User: The target is the DsbD N-terminal domain-containing protein from Acidobacteriota, annotated as a thiol:disulfide interchange protein.

Target sequence: MLNHSFIPITWLGFFFAFAVWPMQPMLASSKNPADEHVKLELVSEQNAVVPGKELWLGIRFDLQDGWHTYWTNPGDSGEAPRIEWRMPAGFEAGAIQWPHPERLATPPFADYGYEHQVLLIVPVRPPAELKDGQTQKIAALVRYLICKDVCIPGQKQLELSLPAQTHALASQARELFDAARSRLPRPAPRKWKISADSIRDEFLLNLKIGKLDKAPQFFPLDAEQIENAASQETTAIPGGIRLHLKKSKHLLKPIARLKGVVVLGPGRAYVVDVPVSQAPGRATRN

Starting minibinder: QIFLSPEELLYERFSLIYQKKRLFLAFIKELDDKVEKKSNKGHGDPHDAKKLKLILYLIKKLVKAFFKRFYYDFFDFQEFLKFFRR

The predicted pose of the binder on its target:
């Protein structure tokens, strides 16, 4: 059975080699069709690197209308962007900080990602000592997937240079970083009571967070936990609202924790990381 | 005149092949829905339904793994071609 699963890999390798090798001009500049639908940019929040002080860098996606790219969990059918950094010695890049996504309906599927514009921001720690005025070159190789009716893979080598200085000022990109931060999930307020129950074919996410004008949306961090394309029905509970999250048809084992992001509105996103309890007295435990 | 360069042809072939991913996943989802519908009506042996769900899950995982490798192989092939551009 597993041997049949590997058949296409050798076929695909042959197909790519045949289609490309005899026709490739060795020195021709590559034309990336994705460039017609997205512009990528490496930006810095500050105009200089201050030794030992955190610097924020960002990869900006500027997408043509109708095109989208993906969150860290892309949903049913997609690939999250990846960044490979090349930085001067002593620099350390942190993890991508993902603004909250939107649900992208692509029937019969749902994906999680971004339309129009998104800035993926990364904290960078420079070394404690740098020669004053020395240019610091930073490069990123970004690999991504953009989709509309079709999907186009892309990769882009991006570079920027910043001087090392004792003081730095905000760059012209400051507002992009402010917007990205406003969309980052925050820790839930301590006064909120968030819990999760597993009942039959659903997770019940209880949000005792007061009165809401609009139904919240839940975005799972982990694949194959919920049916991404199913609606998230709400019901009232004392002190808040309950989301009904249909379990993935392929959820083979109970999960211990429900992890994700709850979005109450644009720029109102909160981290969810709660244990999942079984309903008492029910035979559906097995 | 509209002739595709070798690189444009590579991207076109990627898009055509990658679109098959969605077709396979849509077909698996259709089968998943049939199994769920039959199970909800109480038809058939519950053990048979559980086996079918596992088989469909494994097929789904294999399809996703194949196209993920296909996606990464695309970039590895591009890096290989850059080596010859020296």
């Amino acid at each position: 059975m597993l041997n049949h699963s590997f058949i296409p890999i050798t076929w695909l390798g042959f197909f790519f080699a045949f289609a490309v090798w005899p026709m490739q001009p060795m020195l021709a500049s590559s034309k990336n069709p994705a460039d017609e639908h997205v512009k990528l940019e490496l930006v810095s929040e500050q105009n200089a690197v201050v030794p030992g002080k955190e610097l924020w860098l960002g990869i900006r996606f500027d997408l043509q209308d109708g095109w989208h790219t993906y969150w860290t969990n892309p949903g049913d059918s997609g690939e999250a962007p990846r960044i490979e950094w090349r930085m001067p010695a002593g620099f350390e890049a942190g993890a991508i900080q993902w603004p909250h996504p939107e649900r992208l309906a692509t029937p019969p599927f749902a994906d999680y990602g971004y339309e129009h514009q998104v800035l993926l921001i990364v904290p960078v720690r420079p070394p404690a000592e740098l020669k004053d005025g020395q240019t610091q070159k930073i490069a990123a190789l970004v690999r991504y997937l953009i989709c509309k009716d079709v999907c186009i893979p892309g990769q882009k080598q991006l570079e920027l240079s910043l001087p090392a200085q004792t003081h730095a000022l905000a760059s012209q990109a400051r507002e992009l970083f402010d917007a990205a931060r406003s969309r980052l999930p925050r820790p839930a307020p301590r006064k909120w009571k968030i819990s999760a129950d597993s009942i039959r074919d659903e997770f019940l996410l209880n949000l005792k967070i007061g009165k809401l004008d609009k139904a919240p949306q839940f975005f799972p961090l982990d694949a194959e936990q919920i049916e991404n394309a199913a609606s998230q029905e709400t019901t009232a509970i004392p002190g808040g609202i309950r989301l009904h999250l249909k379990k993935s048809k392929h959820l083979l084992k109970p999960i211990a924790r429900l992890k994700g992001v709850v979005v109450l509105g644009p720029g109102r996103a909160y981290v969810v990381d709660v244990p999942v309890s079984q309903a008492p007295g029910r035979a559906t435990r097995n | 005149q509209i002739f595709l360069s070798p690189e444009e042809l590579l991207y076109e072939r990627f898009s055509l092949i990658y679109q098959k991913k969605r077709l396979f996943l849509a077909f698996i989802k259709e089968l998943d829905d049939k199994v769920e519908k039959k199970s909800n009506k109480g038809h058939g042996d519950p053990h048979d339904a559980k086996k079918l769900k596992l088989i469909l899950y494994l097929i789904k995982k294999l399809v996703k793994a194949f196209f993920k490798r296909f996606y990464y192989d695309f970039f590895d092939f591009q890096e290989f071609l850059k080596f010859f551009r020296r």

Where is the site?

Advisor: Two binder helices lie across target strands bearing Phe109, Leu145 and Pro153, and loops bearing Ser77, Glu224, Lys249 and His250. All structures and outcomes here are computed predictions, not measurements.

User: For predicted binding, is the binder's Leu81Ala an improvement or a regression?

Advisor: A regression. Leu81, on helix 2, has no stable target contact. Alanine reaches target Ala28, but the binder shifts and its Tyr71 leaves target Leu145. The larger leucine may help maintain the pose.

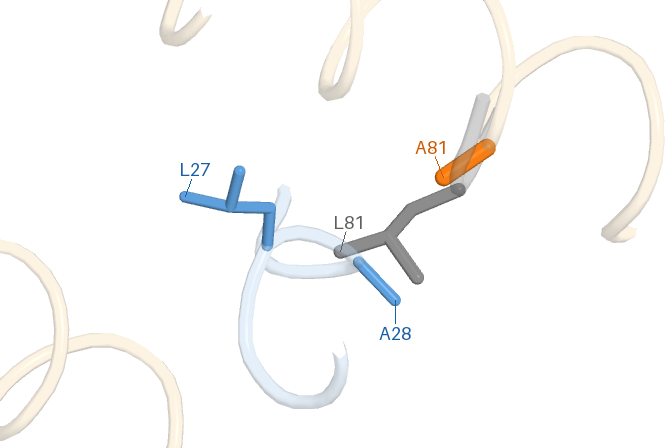
Leu81Ala near target Leu27 and Ala28, with the old binder overlaid on the new pose, old side chain gray, new orange and target residues blue. These views use one predicted model apiece and draw its polar contacts as dashes; some don't hold up in repeat predictions, and the text doesn't count them.

User: Would swapping the current lead for the Phe14Val, Lys64Thr mutant improve predicted binding?

Advisor: No, it is a large setback, with no reliable pose. Binder Phe14 covers target Leu145 and Pro153, while binder Lys64 forms a salt bridge with target Glu224. Valine offers less hydrophobic surface and threonine has no charge, so either could be responsible.

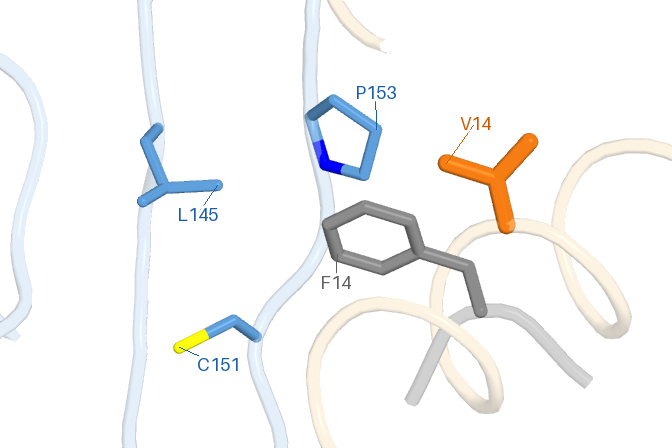
Phe14Val with target Leu145, Cys151 and Pro153.

User: Would Arg69Ser make the modelled binding worse or better?

Advisor: Worse. Neither side chain at this helix 2 position holds a target contact. The pose moves: binder Tyr18 gains a hydrogen bond to target Ser77's backbone, and binder Arg22 loses one to target Thr106's. The effect appears indirect.

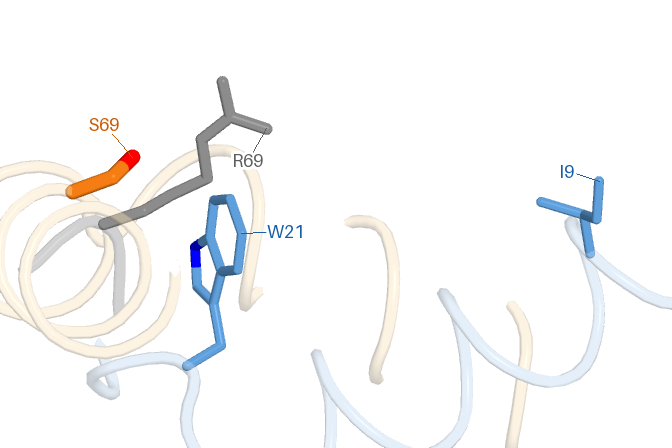
Arg69Ser with target Ile9 and Trp21.

User: In what direction, if any, would Arg13Gln with Tyr18Leu move predicted binding?

Advisor: Sharply downward, and the binder cannot be placed with confidence. Its Arg13 has no regular target partner, whereas its Tyr18 rests against target Leu145 and Cys151. Losing that ring is the likelier cause, though the substitutions are not separated.

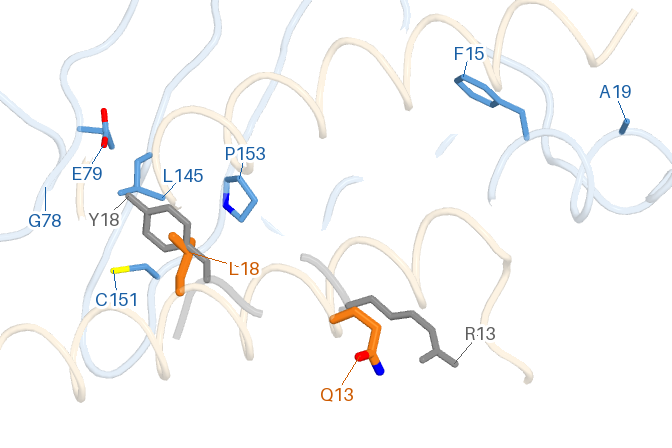
Tyr18Leu and Arg13Gln with target residues including Phe15, Leu145 and Cys151.

User: Does Leu10Gln do anything to computed binding?

Advisor: Yes, it weakens it. Leu10, on helix 1, makes no lasting target contact, and glutamine only grazes target Gln24 and Met26. The binder repositions and its Tyr71 loses target Pro153, perhaps because a polar side chain supports the original arrangement less well.

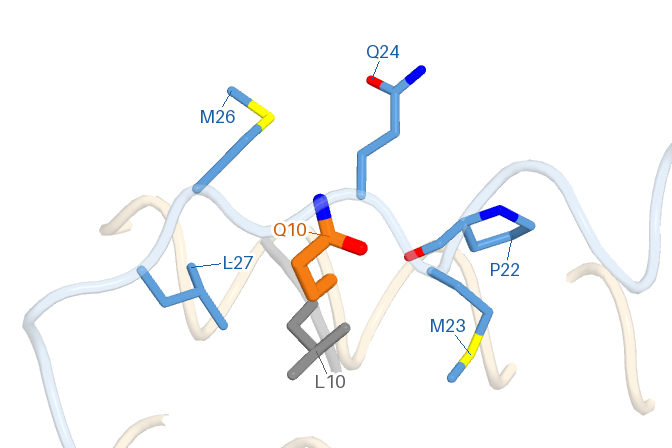
Leu10Gln near target Gln24 and Met26, with the old binder overlaid on the new pose.

User: Is Tyr71Phe a predicted improvement or regression against the current lead?

Advisor: A regression. Phenylalanine still touches target Glu79, Leu145 and Pro153, but lacks the hydroxyl that hydrogen-bonds to target Tyr144's backbone, and the pose shifts. That bond probably fixes the ring in position.

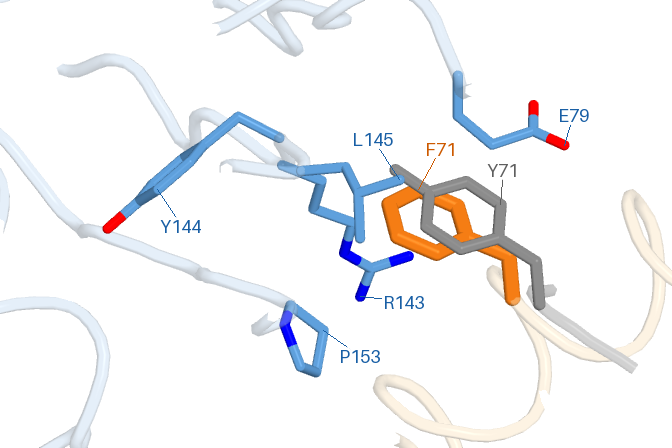
Tyr71Phe with target Glu79, Tyr144, Leu145 and Pro153.

User: Would switching to Lys60Tyr improve predicted binding?

Advisor: Yes, and this mutant becomes the current lead. Binder Lys60 forms a salt bridge with target Glu224 and touches target His250. Tyrosine hydrogen-bonds to that glutamate and lies against both residues, so its broader surface plausibly helps. Binder Lys61 takes over from Lys64 in pairing with target Glu224, and binder Tyr18 and Lys21 gain hydrogen bonds to target Ser77's backbone.

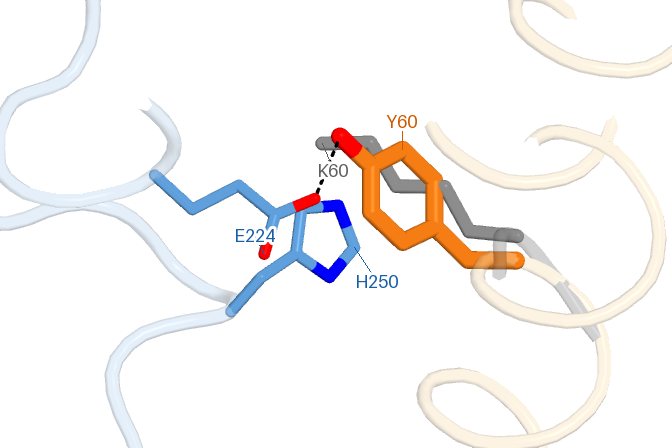
Lys60Tyr with target Glu224 and His250.

User: Would Phe75Gln with Gln78Lys make the modelled binding worse or better?

Advisor: Neither, so the current lead stays. Binder Phe75 lies over target Arg143, Pro153, Gly154 and Gln155. Glutamine gives up the proline contact but hydrogen-bonds to target Gln155 and the backbones of target Tyr144 and Gly154. At binder position 78, lysine touches target Gln155 without the former hydrogen bond. The pose shifts, and gains and losses seem to cancel.

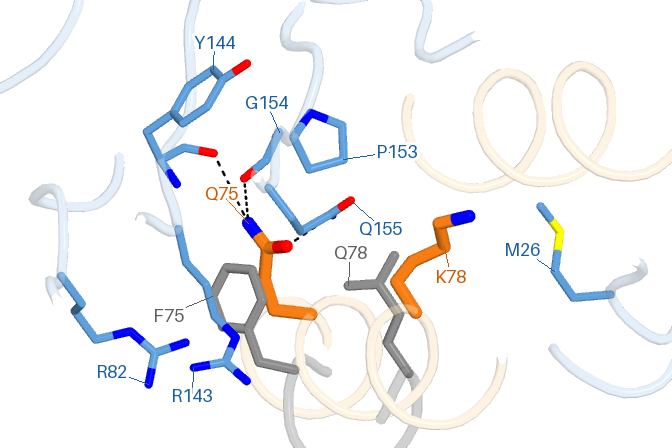
Phe75Gln and Gln78Lys with target Arg143, Tyr144, Pro153, Gly154 and Gln155.

User: Which way, if any, would Tyr11Phe move predicted binding?

Advisor: It stays about level, and the substitution is not kept. The binder loses a hydrogen bond to target Asn32 and contact with target Ile152, but the ring still meets target Asn32, Pro33 and Pro153. This hydroxyl looks dispensable.

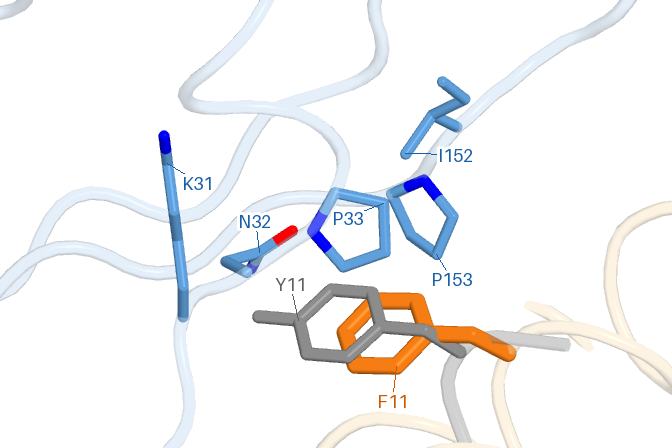
Tyr11Phe with target Asn32, Pro33, Ile152 and Pro153.

User: Does Tyr60His with Tyr71Asn affect computed binding at all?

Advisor: Yes, it weakens it greatly, leaving no trustworthy pose. Both helix 2 tyrosines combine ring contact with a hydrogen bond, Tyr60 to target Glu224 and Tyr71 to target Tyr144. The shorter replacements may not reach those partners, but their separate effects are unknown.

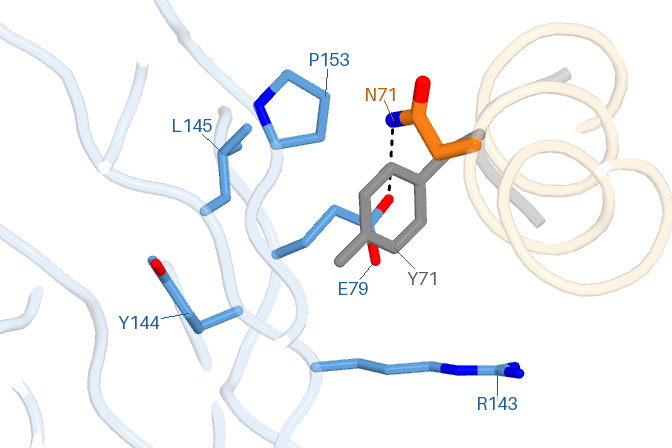
Tyr71Asn with target Glu79, Tyr144 and Leu145.

User: Is Ile17Leu with Glu36Ile a predicted improvement or regression?

Advisor: A regression. Binder position 17 loses its contact with target Phe14. At binder position 36, isoleucine touches target Lys249 but cannot replace glutamate's salt bridge. Binder Lys21 also lets go of target Ser77 and Glu79. Any of these losses could contribute.

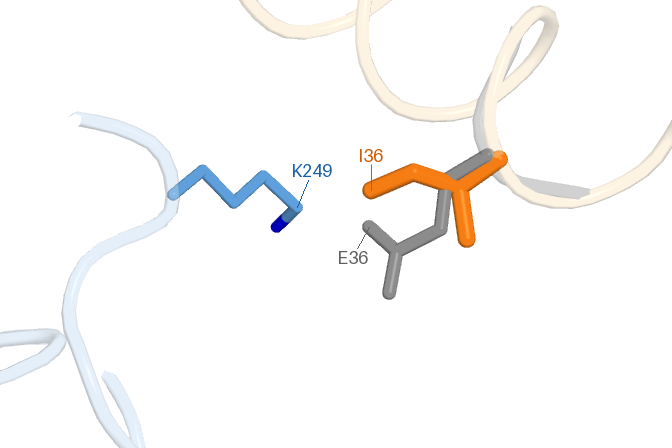
Glu36Ile with target Lys249.

User: Would adopting Leu9Ile with Arg69Ala improve predicted binding?

Advisor: No, it is a setback. Binder Ile9 keeps leucine's contact with target Phe18 and adds target Trp21, while binder Ala69 brushes target Thr10. However, binder Tyr18 and Lys21 lose their hydrogen bonds to target Ser77. Both mutants lacking Arg69 fare worse, suggesting a supporting role, though here Leu9Ile may also matter.

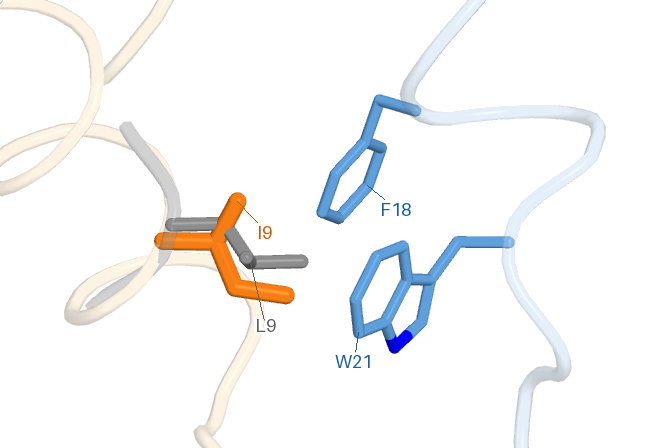
Leu9Ile with target Phe18 and Trp21.

User: Would Leu56Val with Gln78His make the modelled binding worse or better?

Advisor: Better, and both substitutions enter the current lead. Binder position 56 has no persistent target contact either way, and binder His78 only skims target Gln155, to which glutamine hydrogen-bonds. Elsewhere, binder Asp32 regains a hydrogen bond to target His250, and binder Lys29 no longer crowds the like-charged target Lys249, although binder Lys61 loses its salt bridge. The local contacts do not explain the gain, and neither substitution can be credited alone.

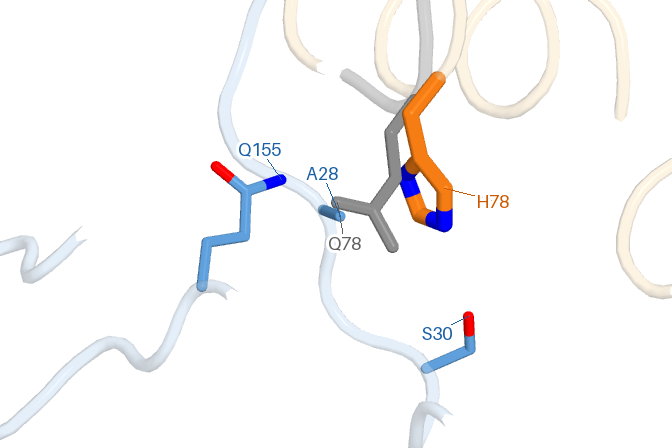
Gln78His with target Ala28, Ser30 and Gln155.

User: In what direction, if any, would Tyr18Asn with Glu36Asn move predicted binding?

Advisor: Steeply downward, with no dependable pose. Binder Tyr18 spans target Leu145, Cys151 and the Ser77 backbone, while binder Glu36 pairs with target Lys249. Asparagine has neither the ring nor the charge. Both mutants replacing Tyr18 fare very poorly, which implicates it, although each carries another substitution.

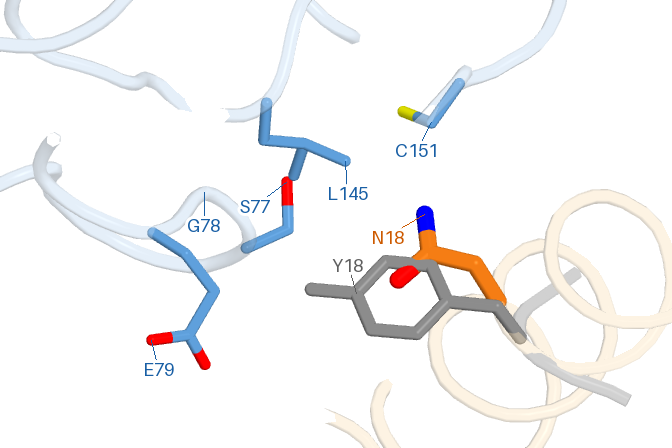
Tyr18Asn with target Ser77, Leu145 and Cys151.

User: Which design is best overall?

Advisor: The one carrying Leu56Val, Lys60Tyr and Gln78His. It is predicted to bind far better than the start, with a confidently modelled interface.

Final sequence: QIFLSPEELLYERFSLIYQKKRLFLAFIKELDDKVEKKSNKGHGDPHDAKKLKLIVYLIYKLVKAFFKRFYYDFFDFHEFLKFFRR

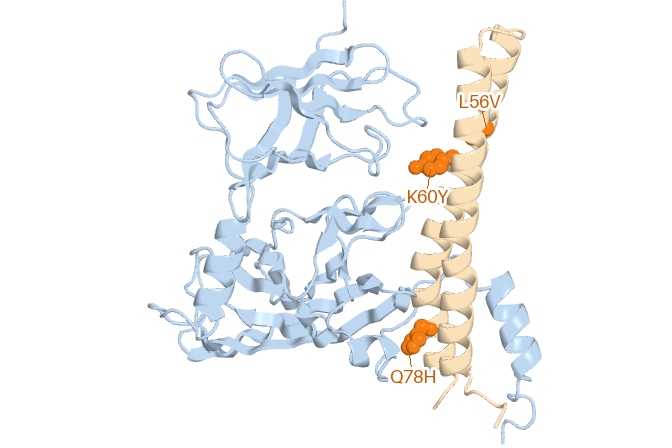
The final complex, target pale blue and binder pale orange, with side chains that differ from the start as orange spheres.

User: What does this target want from a binder?

Advisor: The predictions favor aromatic rings at binder positions 14, 18 and 71 around target Leu145. The clearest single-substitution evidence supports tyrosine at 71, bonding to target Tyr144's backbone, and at 60, against target Glu224 and His250. Position 11 accepts tyrosine or phenylalanine, and 75 tolerates glutamine, at least alongside Lys78.

The best model also places acidic binder residues 33 and 36 against target Lys249, and basic residues 21 and 22 by target Ser77. Valine at 56 and histidine at 78 are favored as a pair.

The predictions argue against shrinking the rings around target Leu145, neutralizing binder Glu36, or assuming that binder Leu10, Arg69 and Leu81 are free to change because they lack steady target contacts.